The target is a 2TM domain-containing protein from Microbacteriaceae.

Target sequence: MSDQELRDVAKKRLKKQAEFKRYLWTWLGVSVLCSAIWLITSPTEYFWPIWVIFGMGIGALFSGIEAYGKAPTVITDSDIDAEVEKLKGKK

Starting binder sequence: SKAMRKFLKKRAYKAADEGDAFDATFYATFGTFVAAKNGEGLEETAKTVADVIEKMEKMPPSPMLFGHIFALKVLLPALKKIIEKAKHHQ

Backbone model:
């Protein structure tokens, strides 16, 4: 594996982490704004901003796993080799 | 004010056209808050939210994009209901 390939993988991971952090700030801002809209227009009605909070929250969960976890987009040959050895050992 | 709402509208369209779902969602939502606070431009704002949704549906799919689209798809029906109630008070 070349140094350039390693640098490319690191760049992609750092970029995803930056996008995730930006998403978290957007999620917070949108959640607050939707709650404020509800408060000034319809505080006696169903709290519909809850769906914005949880809907974007699901996006945050998967994006966070993708940015910091062993996401499929970051699966390496060593991850594949480890899984293959696990299957062999099961015999 | 009207100036702030129209500024946020322009920024929402610009962000959506540039493929920036983060800013597009934020400016569209913030513009909705300003329209609700002003009590004016609600129908124009609903069109902006719908247009931003349409533009975001053409972007490359991701969990983050889905979250942005979902947020606006929840906001839009709520905004339309607010507009309908305003009409009944007239």
């Amino acid at each position: 594996m070349s140094d350039q390939e390693l640098r490319d993988v690191a760049k992609k991971r750092l970029k995803k982490q930056a996008e995730f952090k930006r998403y978290l700030w957007t999620w917070l801002g949108v959640s607050v704004l939707c709650s404020a809209i509800w408060l000034i227009t319809s505080p006696t009605e169903y709290f519909w901003p809850i769906w914005v909070i949880f809907g974007m929250g699901i996006g945050a969960l998967f994006s966070g796993i993708e940015a910091y976890g062993k996401a499929p987009t970051v699966i390496t040959d060593s991850d594949i080799d480890a899984e293959v050895e696990k299957l062999k050992g099961k015999k | 004010s009207k100036a702030m709402r129209k500024f946020l509208k322009k920024r929402a369209y610009k962000a959506a056209d540039e493929g920036d779902a983060f800013d597009a969602t934020f400016y569209a939502t913030f513009g909705t808050f300003v329209a609700a606070k002003n009590g004016e431009g609600l129908e124009e704002t609903a069109k902006t939210v719908a247009d931003v949704i349409e533009k975001m549906e053409k972007m490359p799919p991701s969990p983050m994009l889905f979250g942005h689209i979902f947020a606006l798809k929840v906001l839009l029906p709520a905004l339309k209901k607010i507009i309908e109630k305003a009409k009944h008070h007239q």

Every structure and binding effect described here comes from computer prediction, not from measurement.

In the first round, do M64P and H68Q make the modelled binder stick better? Binder M64 rests against target E19, Y23 and S63, and binder H68 against target Y23 and T26.

Result: Yes, predicted binding improves, and this variant becomes the parent, the design on which further substitutions are made. P64 keeps target Y23 and S63, Q68 keeps Y23, and binder F22 and A71 gain contact with target E19 and V52, respectively. A compact proline may let the binder settle closer, though either substitution could be responsible.

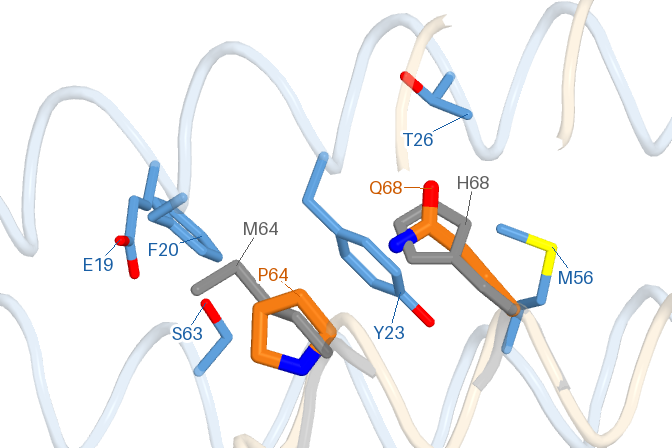
M64P and H68Q near target E19, Y23, T26 and S63, with old side chains gray, new ones orange and target residues blue. The close-ups each come from a single predicted structure, whose polar contacts are dashed; the discussion ignores those that don't recur across predictions.

If we make F33N and L75Y, do we lose predicted affinity? Binder F33 covers target L33, A36, I37 and I40, while binder L75 leans on target W48.

Result: Yes, predicted affinity falls sharply. N33 hydrogen-bonds to the backbone of target L33 but gives up A36 and I40. Y75 adds target C34, while binder F70 loses target W51. A small amide is probably a poor cover for this hydrophobic patch, and the bulkier tyrosine may contribute too.

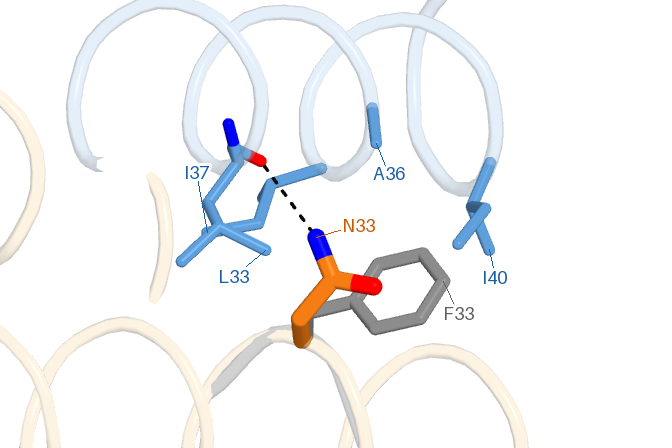
F33N beside target L33, A36, I37 and I40.

How would modelled binding shift if the binder took on F22Y and P64G? Binder F22 contacts target E19, R22 and Y23, and binder P64 contacts target Y23 and S63.

Result: It would likely weaken. Y22 loses target E19, and G64 only grazes target Y23 and G59. Glycine has no side chain to offer and makes the backbone more flexible, which may explain part of the decline.

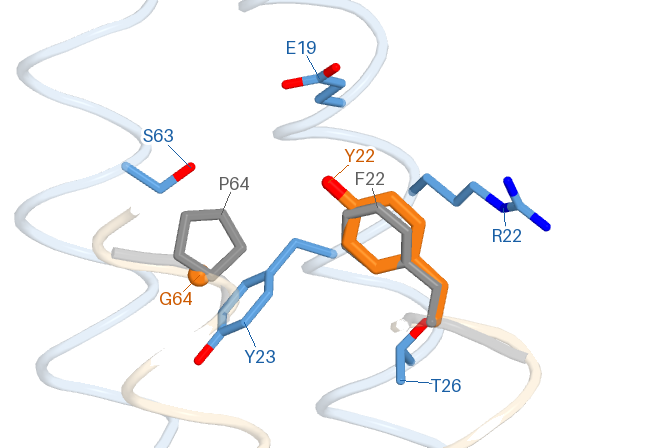
F22Y and P64G near target E19, R22, Y23 and S63.

Is predicted binding worse or better with T25N and K85E? Binder T25 just brushes target V30, while binder K85 forms a salt bridge with target E45.

Result: Worse, by prediction. N25 makes only marginal contacts, and E85 sets a negative charge beside the negative target E45. Binder Q68 and A71 also lose target Y23 and V52, respectively. Trading attraction for repulsion is the likeliest cause.

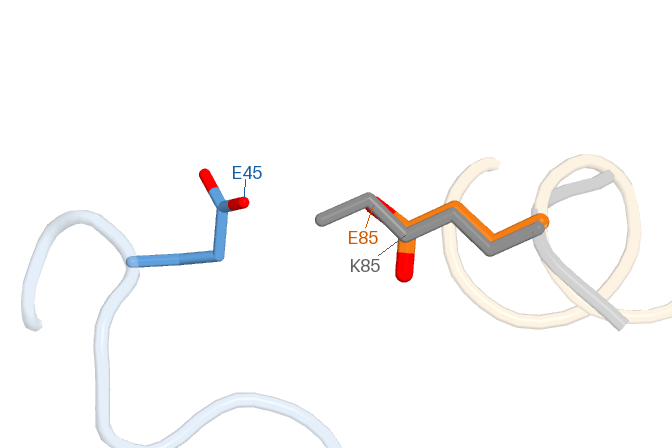
K85E next to target E45.

Would you expect D20E and L75P to loosen the binder's hold? Binder D20, in a loop, pairs with the positive charge of target R22, and binder L75, in helix 4, meets target W48.

Result: Yes, the predicted hold loosens greatly. Both contacts survive, but binder P63, P64 and K85 lose target E66, S63 and E45, respectively. Proline cannot donate a backbone hydrogen bond, so at this point it may distort the helix and disturb contacts at both ends.

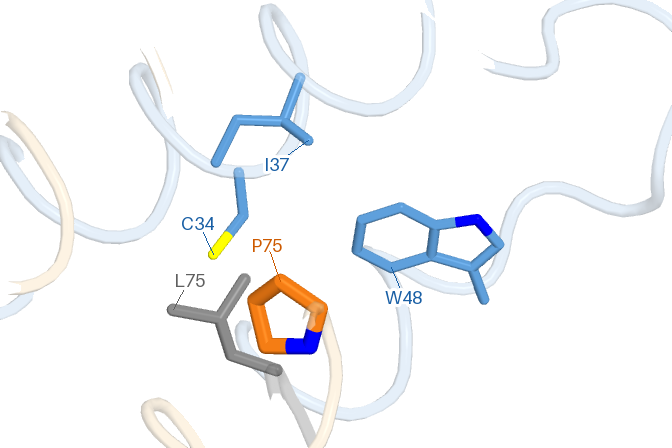
L75P near target C34, I37 and W48.

Is the variant with F22D and F30Y predicted to strengthen or weaken binding? Binder F22 lies against target E19, R22 and Y23, and binder F30 against target L33.

Result: It is predicted to strengthen it, and becomes the parent. D22 touches target T26 and forms a salt bridge with target R22, joining binder D20 and D23 around that arginine. Y30 keeps target L33, and binder F26 gains target G29. The added charge pairing is a plausible reason, although it is not tested alone.

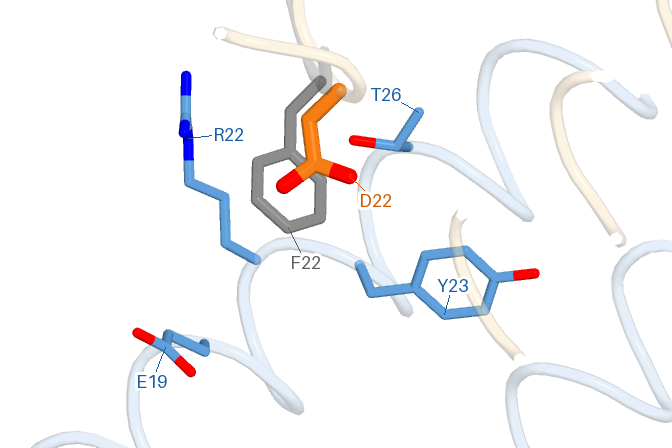
F22D among target E19, R22, Y23 and T26.

Do D22Y and A36V help the modelled binder stick? Binder D22 has its salt bridge to target R22 and its contact with T26, while binder A36 hardly reaches target I40 and T41.

Result: No, predicted binding gets worse. Y22 lies against target R22 and Y23 with no charge to pair. V36 now meets target I40, but binder F26 loses target G29 and binder K81 its salt bridge to target E45. The pattern suggests that an acid suits position 22 better than a ring.

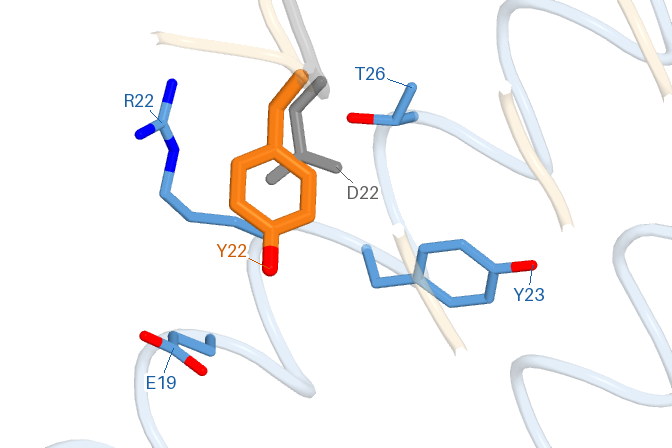
D22Y near target R22, Y23 and T26.

If we make P64A and F70Y, does computed affinity drop? Binder P64 touches target Y23 and S63, and binder F70 sits on target W51 and G55.

Result: No, computed affinity is roughly kept, and the parent stays. A64 retains target Y23, Y70 retains both partners, and binder D22 gains a hydrogen bond to target T26. A small side chain at 64 and an aromatic ring at 70 appear to be enough.

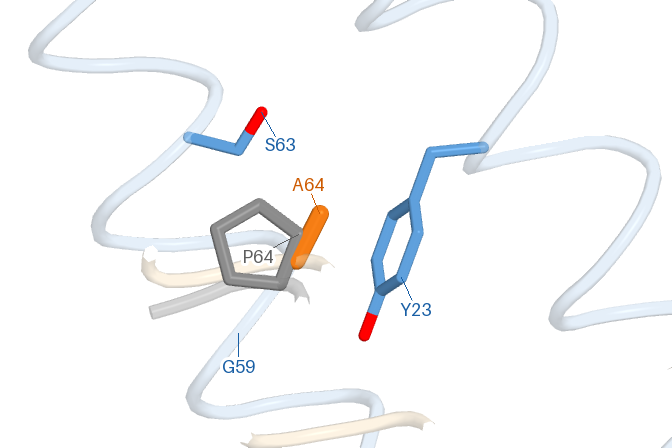
P64A near target Y23, G59 and S63.

How would predicted binding respond to G31L, V74I, P77M and E84A? Of these binder residues, only V74 is in steady contact with the target, at W51 and V52.

Result: It would probably strengthen, making this the new parent. I74 keeps the same partners, and the other three still lack steady contact. Binder P64 gains a backbone hydrogen bond with target Y23 and binder Q68 reaches target M56, while binder K81 loses target E45. Replacing glycine and proline may steady the helices, and isoleucine may fill its space better, but the effects cannot be separated.

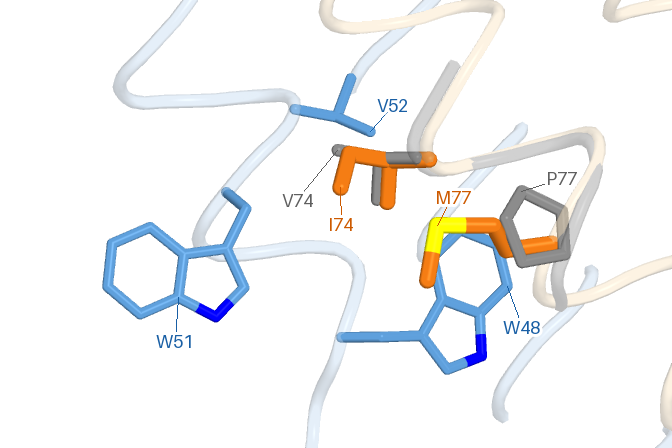
V74I and P77M with target W48, W51 and V52.

Does modelled binding come out worse or better with Y30D and I82E? Binder Y30 touches target L33, and binder I82 touches target T41.

Result: Neither; the prediction is about the same, so the parent stays. Both acids keep those contacts, though binder P64 loses its backbone hydrogen bond. These positions may be exposed enough to tolerate a charge.

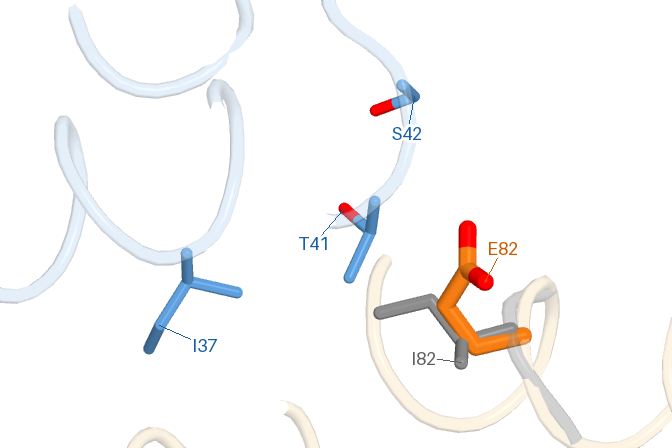
I82E near target I37, T41 and S42.

Would you expect D22I and P64Y to loosen the hold on the target? Binder D22 engages target R22 and T26, while binder P64 rests on target Y23 and hydrogen-bonds with it through the backbone.

Result: Yes, the modelled hold is far looser. I22 cannot form the salt bridge. Y64 hydrogen-bonds to target E19 and touches Y23, G59 and S63, but binder Q68 loses target M56. Despite its added contacts, the large ring may prop the helix away, compounding the lost charge.

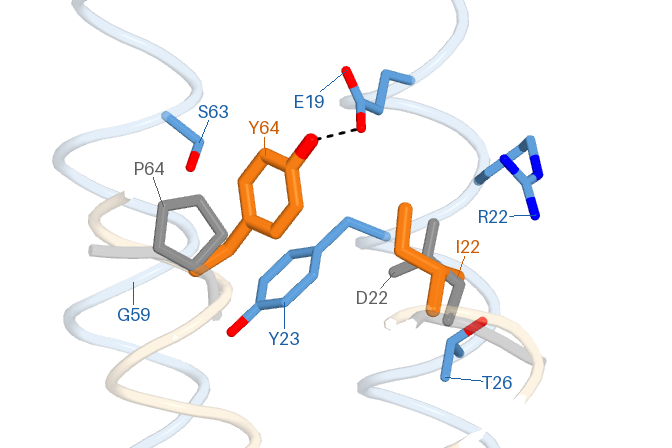
P64Y and D22I near target E19, R22, Y23 and S63.

Are T32A and L75F predicted to strengthen or weaken binding? Binder T32 sits against target I37, and binder L75 against target W48.

Result: They are predicted to weaken it. A32 nearly loses target I37, while F75 spreads over target C34, I37 and W48. Binder A36 gains target I40 as binder F33 loses it. As with tyrosine earlier, a ring at 75 may crowd its neighbours, although the shortened residue 32 could also matter.

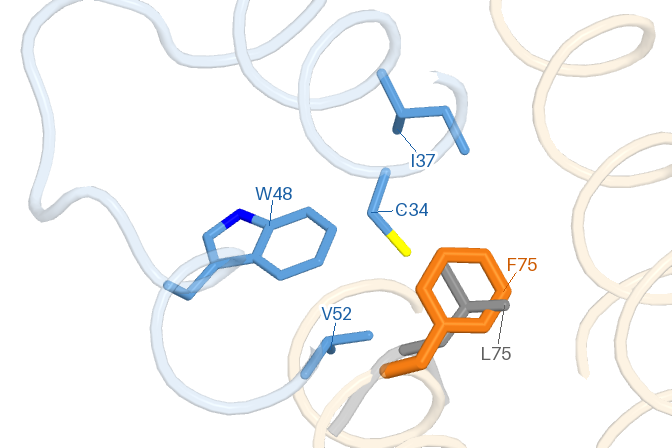
L75F among target C34, I37, W48 and V52.

Do D20S and P64Y make the binder stick better in the model? Binder D20 forms a salt bridge with target R22, and binder P64 nestles against target Y23.

Result: No, predicted binding is much worse. S20 scarcely reaches the arginine, and Y64 contacts target Y23 and S63 without the backbone hydrogen bond. Tyrosine at 64 again accompanies a large decline, but each time an acid facing target R22 is also removed, so the cause remains ambiguous.

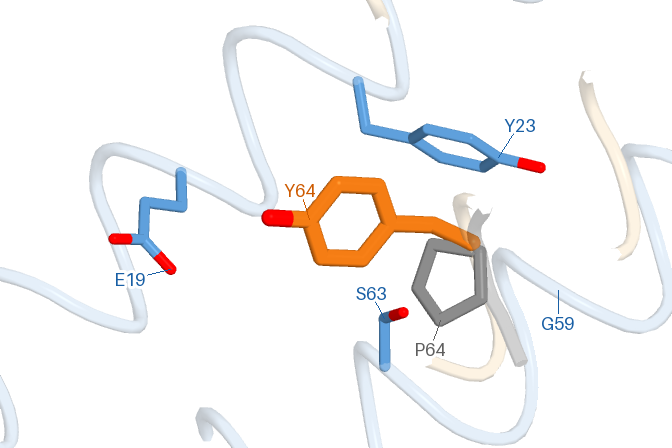
P64Y near target E19, Y23, G59 and S63.

If we make K37Y and Q68Y, is predicted affinity lost? Binder K37 only skims target I40, while binder Q68 lies between target Y23 and M56.

Result: Yes, predicted affinity falls steeply. Y37 settles on target I40 and Y68 adds target T26, but binder D22 loses T26 and binder P64 its backbone hydrogen bond. A rigid ring at 68 may displace neighbouring contacts, though Y37 cannot be ruled out.

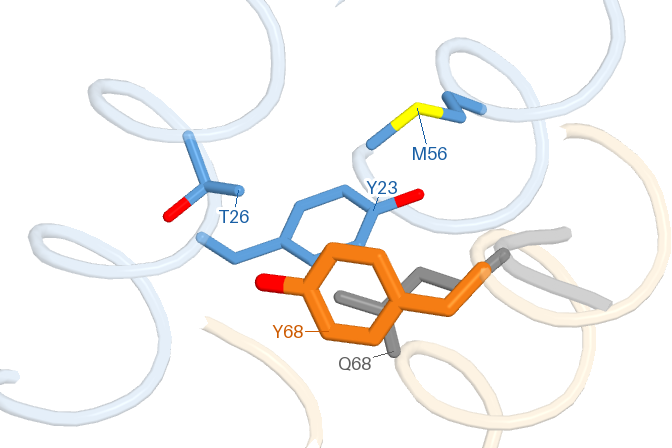
Q68Y among target Y23, T26 and M56.

How would computed binding shift with P63Q and Q68H? Binder P63 rests on target F62, and binder Q68 spans target Y23 and M56.

Result: It would likely weaken. Q63 keeps target F62 and binder T25 gains target V30, but H68 misses target M56 and binder P64 loses its hydrogen bond. Histidine, the starting residue here, may fit this space less readily than flexible glutamine.

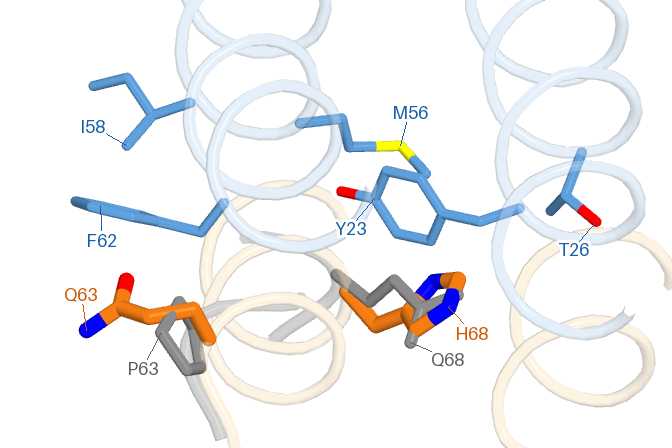
Q68H and P63Q near target Y23, M56 and F62.

Is predicted binding worse or better with P63A and Q68M? Again, binder P63 touches target F62, and binder Q68 touches target Y23 and M56.

Result: Neither; it is predicted to be about unchanged, and the parent stays. A63 and M68 preserve those contacts. Binder D22 trades its salt bridge for a hydrogen bond to target T26, and binder P64 loses its hydrogen bond, so neither lost interaction seems indispensable. Methionine, unbranched like glutamine, probably fits the same space.

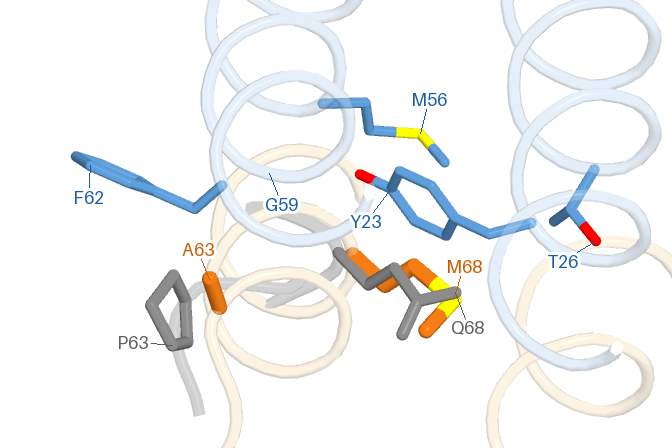
Q68M and P63A near target Y23, M56 and F62.

Would you expect A36F, Q68L, F70V and K85Q to loosen the hold? Binder A36 lightly brushes target I37, I40 and T41, and binder Q68 meets target Y23 and M56. Binder F70 covers target W51 and G55, and binder K85 pairs with target E45.

Result: Yes, the predicted hold loosens a great deal. F36 presses on target I37 and T41, and L68 keeps its partners. However, V70 loses target W51, Q85 has no salt bridge, and binder D22 loses its own. Removing the ring at 70 and the charge at 85 probably both cost something, though no single substitution can be blamed.

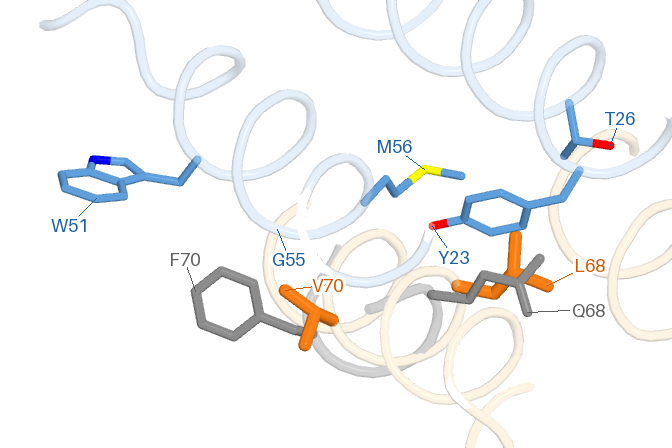
Q68L and F70V near target Y23, W51, G55 and M56.

Is the variant with F26Y and A71R predicted to bind more strongly or more weakly? Binder F26 lies on target G29 and L33, and binder A71 tucks against target V52 and M56.

Result: It is predicted to bind far more weakly. The model finds no reliable placement for the binder, so new contacts cannot be described. A long, charged arginine plausibly cannot fit the hydrophobic space that alanine occupies, though the hydroxyl added at 26 may also interfere.

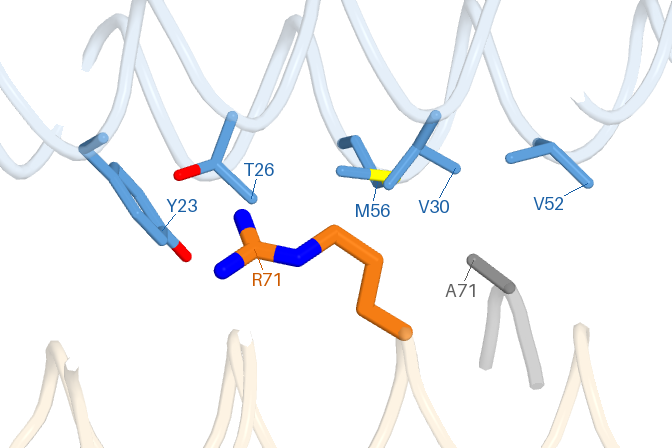
A71R near target Y23, T26, V30, V52 and M56.

Do P64D and A71M improve the modelled grip? Binder P64 sits against target Y23, and binder A71 against target V52 and M56.

Result: No, predicted binding is far worse, and the binder's position is again uncertain. Methionine is hydrophobic, so its size is the likelier problem at 71, consistent with the arginine variant. The new charge at 64 could contribute as well.

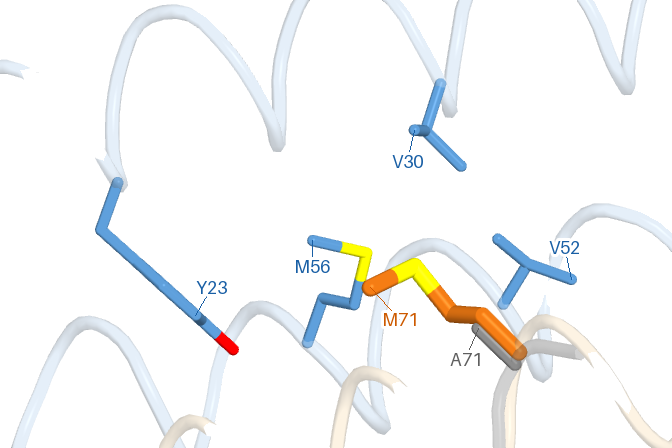
A71M, with the variant laid onto the parent's pose, near target Y23, V30, V52 and M56.

The best design is the parent from round nine, which carries F22D, F30Y, G31L, M64P, H68Q, V74I, P77M and E84A. It is predicted to bind far better than the starting binder, with a confidently modelled interface.

Final binder sequence: SKAMRKFLKKRAYKAADEGDADDATFYATYLTFVAAKNGEGLEETAKTVADVIEKMEKMPPSPPLFGQIFALKILLMALKKIIAKAKHHQ

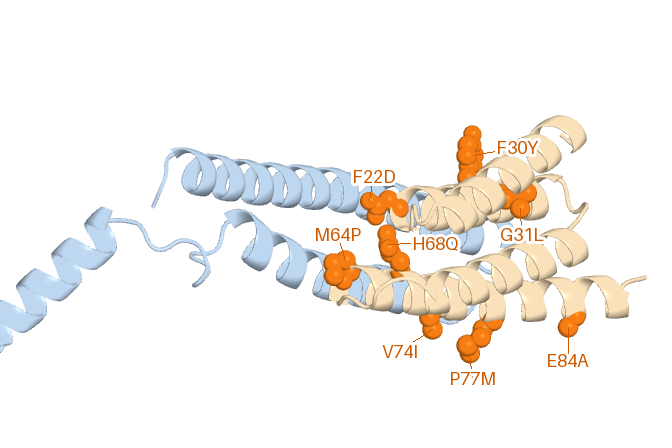
The final complex, with the target pale blue, the binder pale orange and side chains that differ from the start shown as orange spheres.

Because substitutions come in groups, lessons about single positions are inferences. The predictions favor two helices laid along a largely hydrophobic target surface. In binder helix 2, F26, T29, T32 and the large ring of F33 cover the target stretch from G29 to I40. In helix 4, they favor an aromatic at 70 over target W51 and G55, alanine at 71 against V52 and M56, and aliphatic residues at 74, 75 and 78 around W48, W51 and V52. Near target Y23, proline or alanine suits binder position 64, and flexible glutamine or methionine suits 68.

At the ends of this surface, the predictions favor complementary charges: acids at binder 20, 22 and 23 around target R22, and lysine at 85 opposite target E45. Binder positions 30, 63 and 82 appear more forgiving. The changes to avoid are bulk at 71, rings at 64, 68 or 75, glycine at 64, proline at 75, a small polar residue at 33 and an acid at 85. Side chains that fit their space tend to fare better in these predictions than larger ones that simply touch more of the target.